# A nanobody against a Pirellulaceae response regulator

Target, a two-component response regulator protein from Pirellulaceae (possibly one domain of it): MQSLHVLVIEDDVDFANTLEMTLRASHHHVTVTHNWLSVMAKLRTDDFDLIVADVETPTGNGLTALEFLNQDDAVAKIEKVFVTGRDDAETMRRCREMNAAYLHKTPRVFAELDEFVRSICNTPARVHA

Starting nanobody: QVQLVESGGGSVQAGGSLRLSCAASGNIDSIRYMGWFRQAPGKEREGVAALRRIGLVTYYADSVKGRFTVSLDNAKNTVYLQMNSLKPEDTALYYCAARDRRGGINALLEENYQYWGQGTQVTVSA

The site centred on an acidic target loop containing Asp47 and Asp49, flanked by Leu43, Arg44, Lys77 and both ends of the chain. The nanobody's CDR1 met the aspartates, CDR2 reached Lys77 and the termini, and CDR3 lay against Leu43 and Arg44. Nanobody numbering is sequential rather than by an antibody scheme.

All structures, and all gains or losses in binding, were computed rather than measured. Each variant was made from, and compared with, the best design up to then, called the parent sequence.

## The CDR2 and CDR3 loops

The first variant was Thr58Asn/Gly103Lys. Thr58 made a backbone hydrogen bond to target Lys77, and Gly103 grazed the target loop from Arg44 to Asp47. The variant was predicted to bind worse and was dropped. It gave no reliable pose, so neither mutation could be singled out.

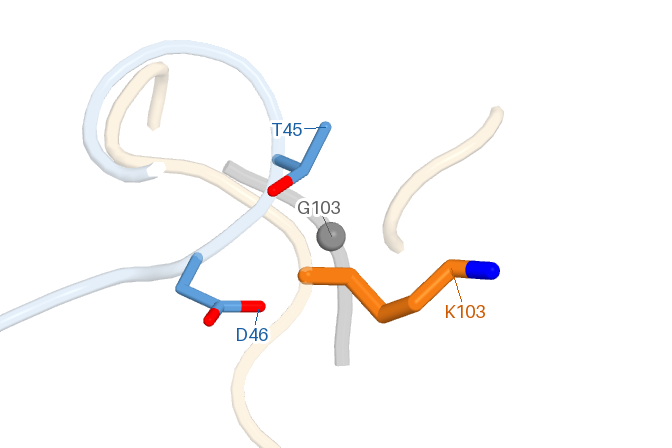
Gly103Lys near target Thr45 and Asp46, with the old side chain gray, the new one orange and target residues blue. Throughout, dashed lines are the polar contacts of just the one model drawn; the discussion ignores those that don't recur across predictions.

Gly55Lys added a side chain in CDR2, where glycine had only brushed target Thr123 and Arg126. Predicted binding was tighter, and this became the parent sequence. Lys55 packed against target Ile120, while binder Leu56 lost contact with target Arg126. Lysine's long hydrocarbon stem probably supplied packing that glycine could not, with its charge suiting nearby target Glu79.

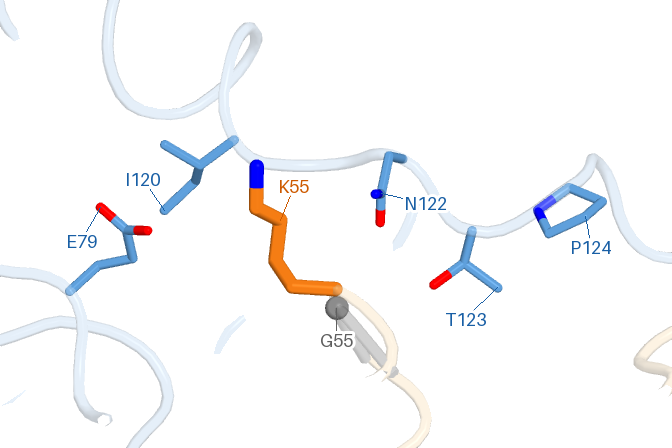
Gly55Lys with target Glu79, Ile120 and Thr123.

Ile105Pro/Ala107Val changed CDR3. Ile105 shared a backbone hydrogen bond with target Leu43 and rested on Leu43, Ala74, Val75 and Ile78, whereas Ala107 had no lasting contact. The complex was predicted to form far less readily, and the pair was discarded. No dependable pose emerged. Proline lacks a backbone NH and valine is bulkier than alanine, but either change, or their combination, could have been responsible.

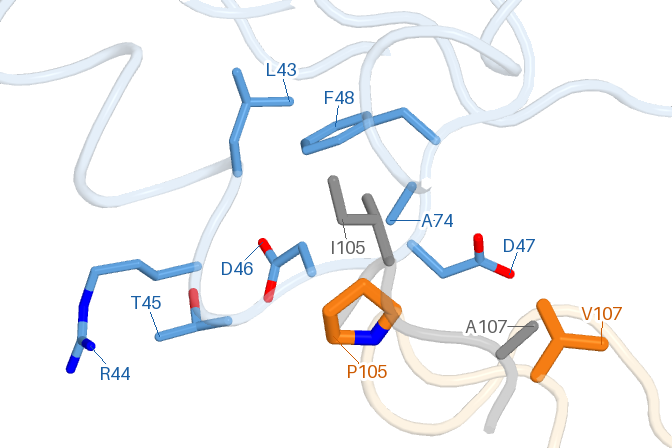
Ile105Pro/Ala107Val near target Leu43 to Phe48 and Ala74.

Tyr33Lys/Tyr59Val removed the aromatic rings lying against target Asp47 and Lys77, respectively. This variant was predicted to bind far worse and was set aside. Without a credible pose, the cost could not be divided between the positions.

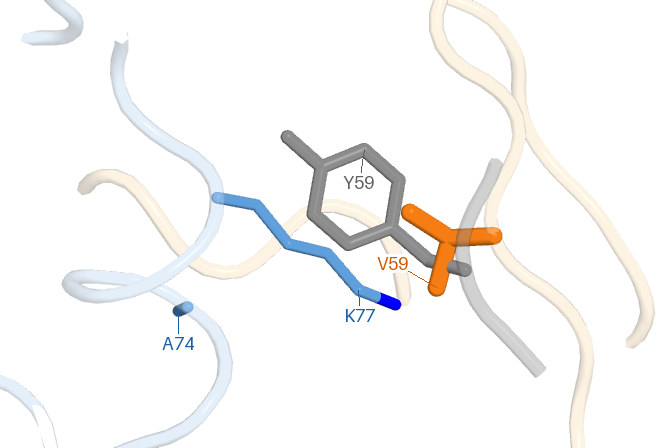
Tyr59Val beside target Ala74 and Lys77.

Ile54Leu altered a CDR2 residue that sat against target Gln2, Leu4 and Asp49. Predicted binding was much looser, so isoleucine stayed. The variant could not be placed with confidence. Since these side chains are isomers, shape probably mattered: isoleucine branches next to the backbone, leucine one carbon further out.

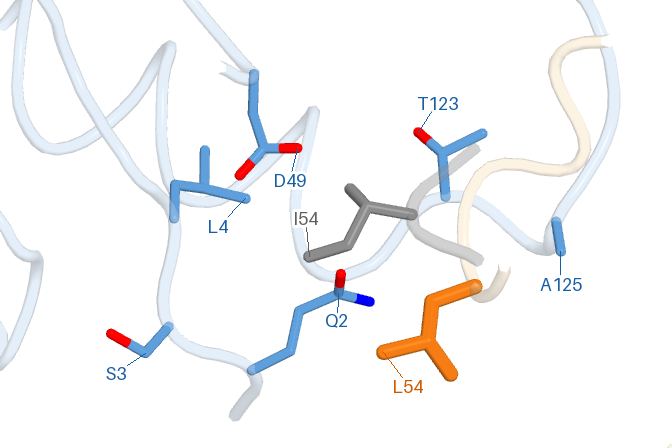
Ile54Leu among target Gln2, Leu4 and Asp49.

Asp100Asn/Gly103Asp moved a negative charge along CDR3. Asp100 had no persistent target contact, and Gly103 skimmed target Arg44 to Asp47. The complex was expected to form far less readily, and the parent sequence stood. There was no reliable pose. Gly103 had now been replaced with either charge, suggesting limited room or a need for flexibility, though neither replacement was tested alone.

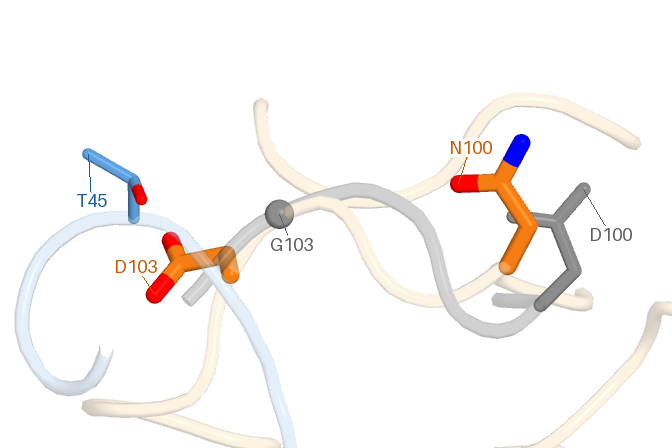
Asp100Asn/Gly103Asp near target Thr45.

## Around the acidic loop and its neighbours

In Asp29Glu/Arg101His, the original Asp29 had no stable target contact, while Arg101 leaned on target His5. The variant was predicted to bind better, and both mutations were carried forward. His101 still met His5, and Glu29 remained unengaged. A compact ring may have suited His5 better than a long cation, but the contacts did not explain the gain or assign it to either mutation.

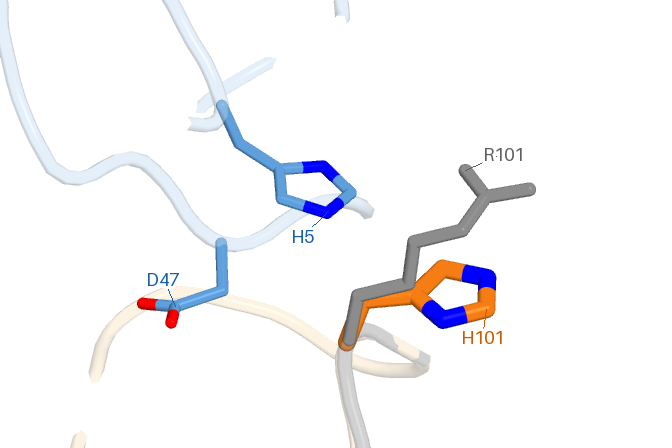
Arg101His with target His5 and Asp47.

Gly104Arg put a large side chain on a residue whose backbone hydrogen-bonded to that of target Arg44. Modelled binding was much looser, and glycine was retained. No trustworthy pose was found. The close approach of the backbones probably left little room, or required a conformation that favors glycine.

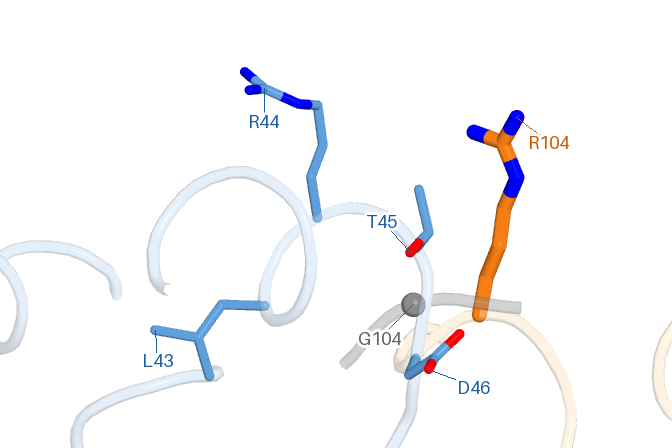
Gly104Arg beside target Leu43 to Asp46.

Val57Tyr enlarged a CDR2 residue that rested on target Lys77. The complex was predicted to form far less readily, and the mutation was dropped. The pose was uncertain, but the ring may have been too large for the space valine occupied.

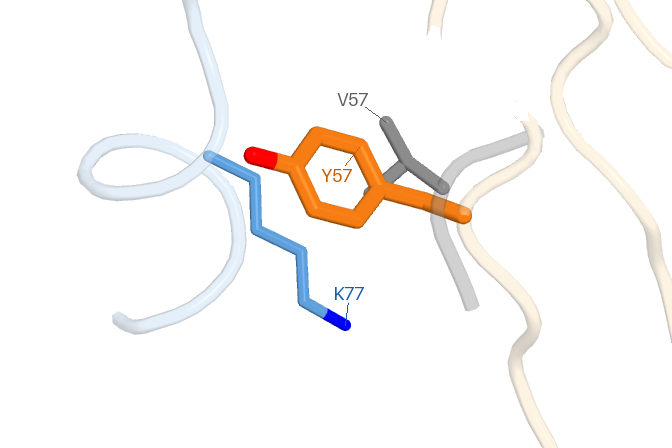
Val57Tyr next to target Lys77.

Tyr33Lys was then made alone, replacing a tyrosine that packed against and hydrogen-bonded to target Asp47. It was predicted to bind better and became the parent sequence. Lys33 formed a salt bridge with Asp47, and binder Arg99 gained packing and a salt bridge there too. The carboxylate apparently preferred cationic partners. This pointed to Tyr59Val as the liability in the earlier pair, although the parent sequence had since changed.

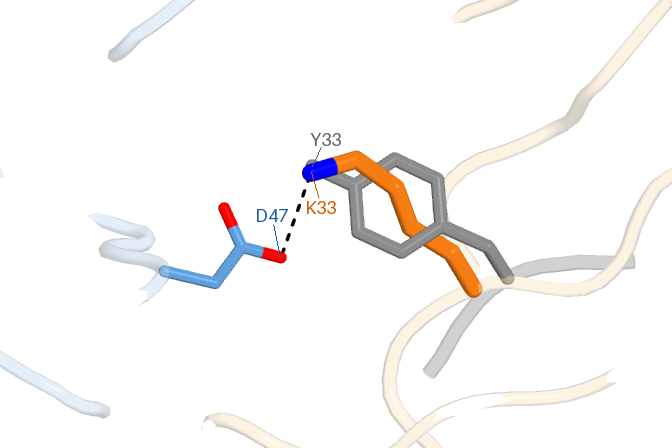
Tyr33Lys facing target Asp47.

Arg52Ile/Gly104Glu changed residues that hydrogen-bonded to the target backbone, at Lys77 and Arg44 respectively. Predicted binding was far looser, and neither mutation was kept. No convincing pose resulted. Isoleucine cannot make arginine's side-chain hydrogen bonds and glutamate may have crowded position 104, but their effects were not separated.

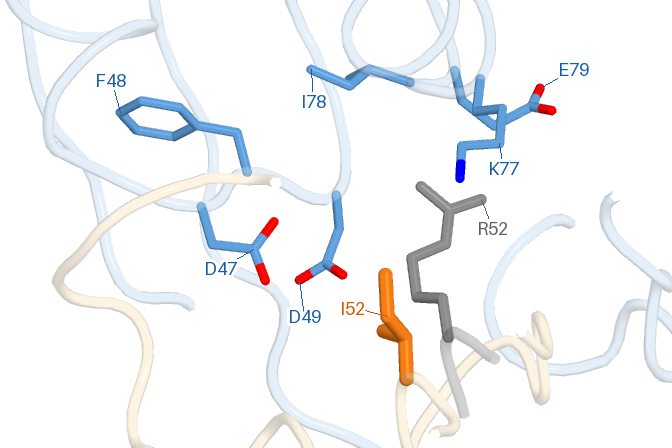
Arg52Ile near target Asp47, Asp49, Lys77 and Glu79.

Gly104Val placed a smaller, uncharged side chain at the backbone contact with target Arg44. The complex was expected to form far less readily, so Gly104 remained. Again the pose was unresolved. With positive, negative and nonpolar replacements all faring badly, space or backbone geometry seemed a likelier constraint than charge.

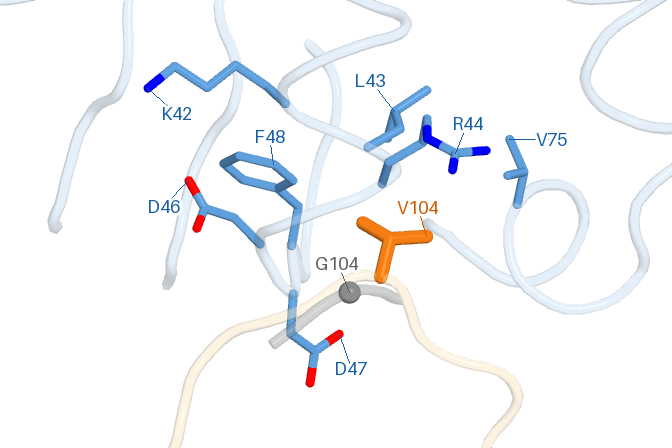
Gly104Val beside target Leu43, Arg44 and Asp46.

## CDR2 along Lys77 and the target's tail

Leu56Trp/Val57Ala changed neighbours that lay against target Ala125 and Lys77, respectively. The variant was predicted to bind worse and was discarded. Trp56 still met Ala125, but Ala57 hardly reached Lys77, and binder Lys55 lost a salt bridge to target Glu79. Thinner packing at 57 or a loop disturbed by tryptophan could each have contributed.

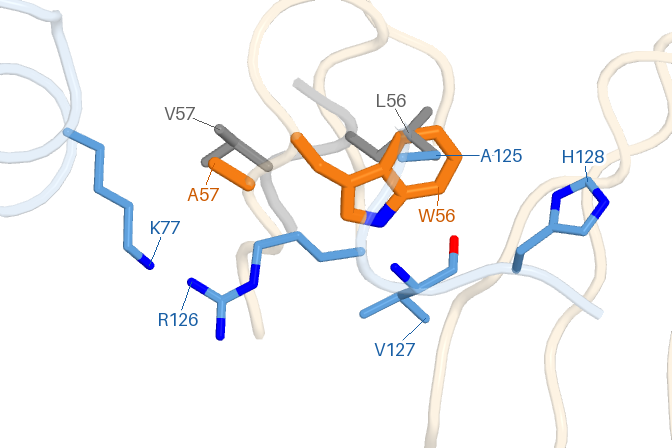
Leu56Trp/Val57Ala with target Lys77 and Ala125 to His128.

Val57Thr introduced a hydroxyl into the side chain touching target Lys77. Predicted binding was about as tight as before, and the parent sequence was unchanged. Thr57 kept the contact. Binder Arg52 traded its hydrogen bond to the target Lys77 backbone for one to Phe48, plus salt bridges with Asp47 and Asp49. Threonine is shaped much like valine, so size probably mattered more here than polarity.

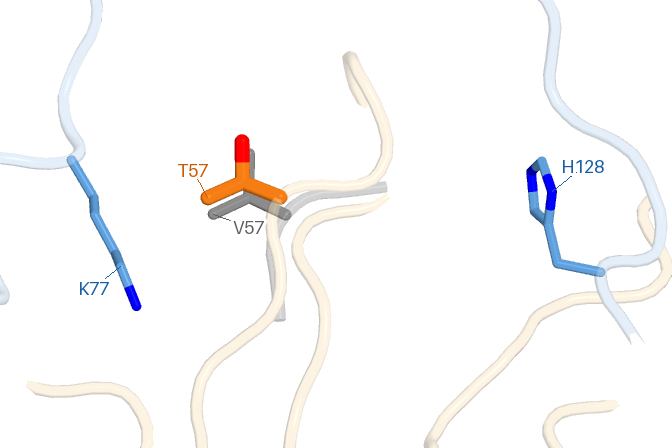
Val57Thr with target Lys77 and His128.

Tyr59Trp enlarged the ring lying on target Lys77. The complex was predicted to form less readily, and tyrosine stayed. Trp59 still packed against Lys77, so the contacts left the decline unexplained.

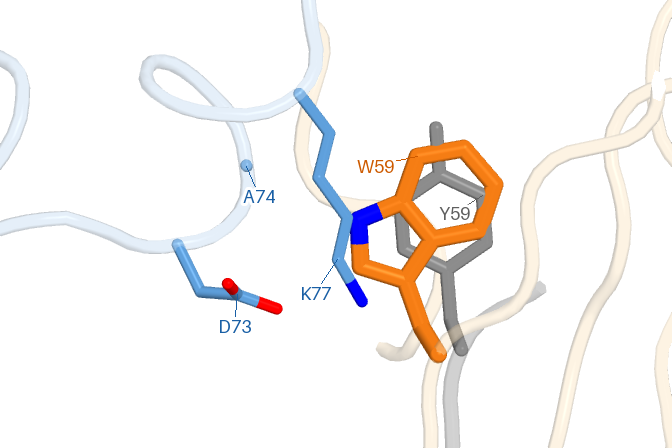
Tyr59Trp near target Asp73, Ala74 and Lys77.

## The rim of the site and the target's N-terminus

In Leu56Val/Ile105Pro, the original Leu56 touched target Ala125, while Ile105 held its backbone bond to target Leu43 and its hydrophobic contacts with Leu43, Ala74, Val75 and Ile78. The variant was predicted to bind better and became the parent sequence. Val56 kept Ala125, and Pro105 lay instead against target Arg44, Thr45 and Asp46.

Backbone hydrogen bonds from binder Thr58, His101 and Gly103 to target Lys77, Asp47 and Thr45 were lost. In exchange, binder Glu29 packed against target Met1 and made a backbone bond with Ser3, and binder Ile31 made one to target Gln2. This stronger engagement of the N-terminus may have driven the gain, though neither mutation was isolated. Proline was evidently tolerated here, suggesting that Ala107Val or the different parent sequence accounted for its earlier result.

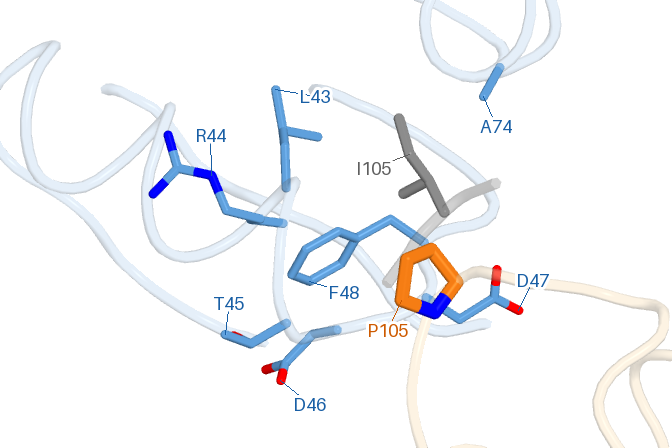
Ile105Pro with target Leu43 to Phe48 and Ala74.

Glu29Gln/Tyr59Asp came next. Glu29 contacted target Met1 and the Ser3 backbone, while Tyr59 now only grazed target Lys77. Modelled binding matched that of the parent sequence, which was retained. Gln29 kept the backbone bond but not the Met1 packing, Asp59 formed a salt bridge with Lys77, and binder Arg32 lost a hydrogen bond to the target Asp47 backbone. Gains and losses may have cancelled.

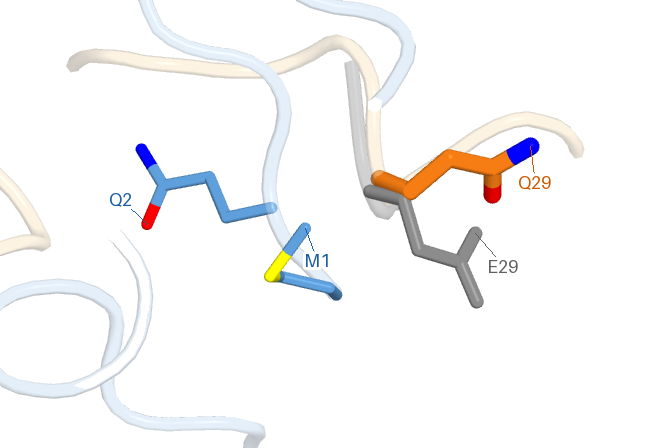
Glu29Gln beside target Met1 and Gln2.

Ile54Leu/Tyr59Asp replaced the isoleucine resting on target Leu4 and the tyrosine brushing target Lys77. The complex was predicted to form far less readily, and the variant was dropped. The pose shifted, with Leu54 packing against target Gln2 and making a backbone hydrogen bond to it. Asp59 packed and paired with Lys77 but sat near the like-charged target Asp73.

Binder Arg32 gained a bond to the target Ser3 backbone, and binder Arg52 gained bonds to target Asp47 and Phe48, but Glu29 and Ile31 lost their hold on the N-terminus. Leucine was the likelier cause, since it had fared badly alone and Asp59 had appeared in a neutral variant.

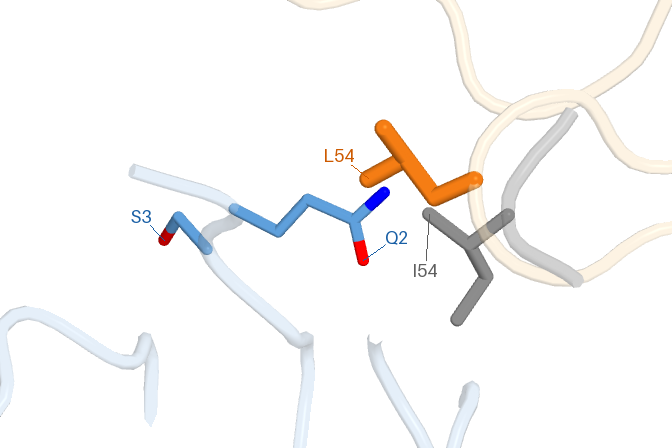
Ile54Leu near target Gln2 and Ser3, with the old binder overlaid on the new pose.

## What this target wants from a binder

The best design carried Asp29Glu/Tyr33Lys/Gly55Lys/Leu56Val/Arg101His/Ile105Pro. It was predicted to bind far better than the starting nanobody, with a confidently modelled interface.

Final sequence: QVQLVESGGGSVQAGGSLRLSCAASGNIESIRKMGWFRQAPGKEREGVAALRRIKVVTYYADSVKGRFTVSLDNAKNTVYLQMNSLKPEDTALYYCAARDHRGGPNALLEENYQYWGQGTQVTVSA

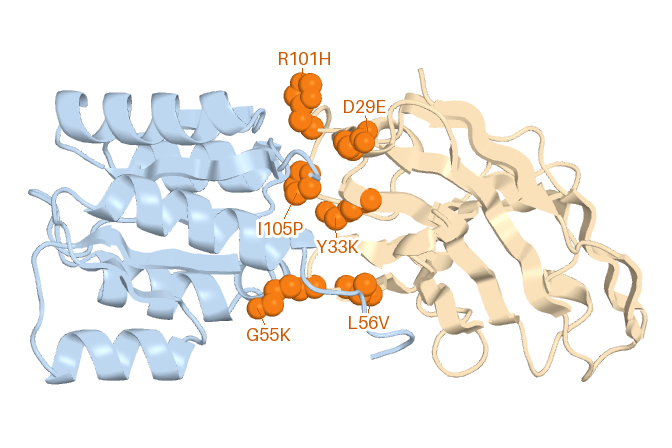
The final complex, with the target pale blue, the binder pale orange and side chains differing from the start as orange spheres.

The predictions favored positive side chains facing the target's carboxylates. Binder Arg32, Lys33 and Arg99 converged on target Asp47, Arg32 also reached Asp49, and binder Arg52 and Lys55 paired with target Glu79. The lysines at 33 and 55 each improved predicted binding on their own, and Lys55 also packed against target Ile120 and Thr123.

Around those charges, the models favored close-fitting shapes: isoleucine at 54 against target Leu4, and valine or threonine at 57 against target Lys77. Val56 on target Ala125, His101 on target His5 and His29, and Pro105 on target Arg44 to Asp46 completed the packing, though each arrived with another mutation. CDR1 held the target's N-terminus largely through backbone bonds.

The predictions argued against any side chain at 104, leucine at 54, tyrosine at 57 and tryptophan at 59. With less certainty, because these came only in pairs, they also disfavored replacing Arg52 or Gly103, or placing valine at 59 or 107.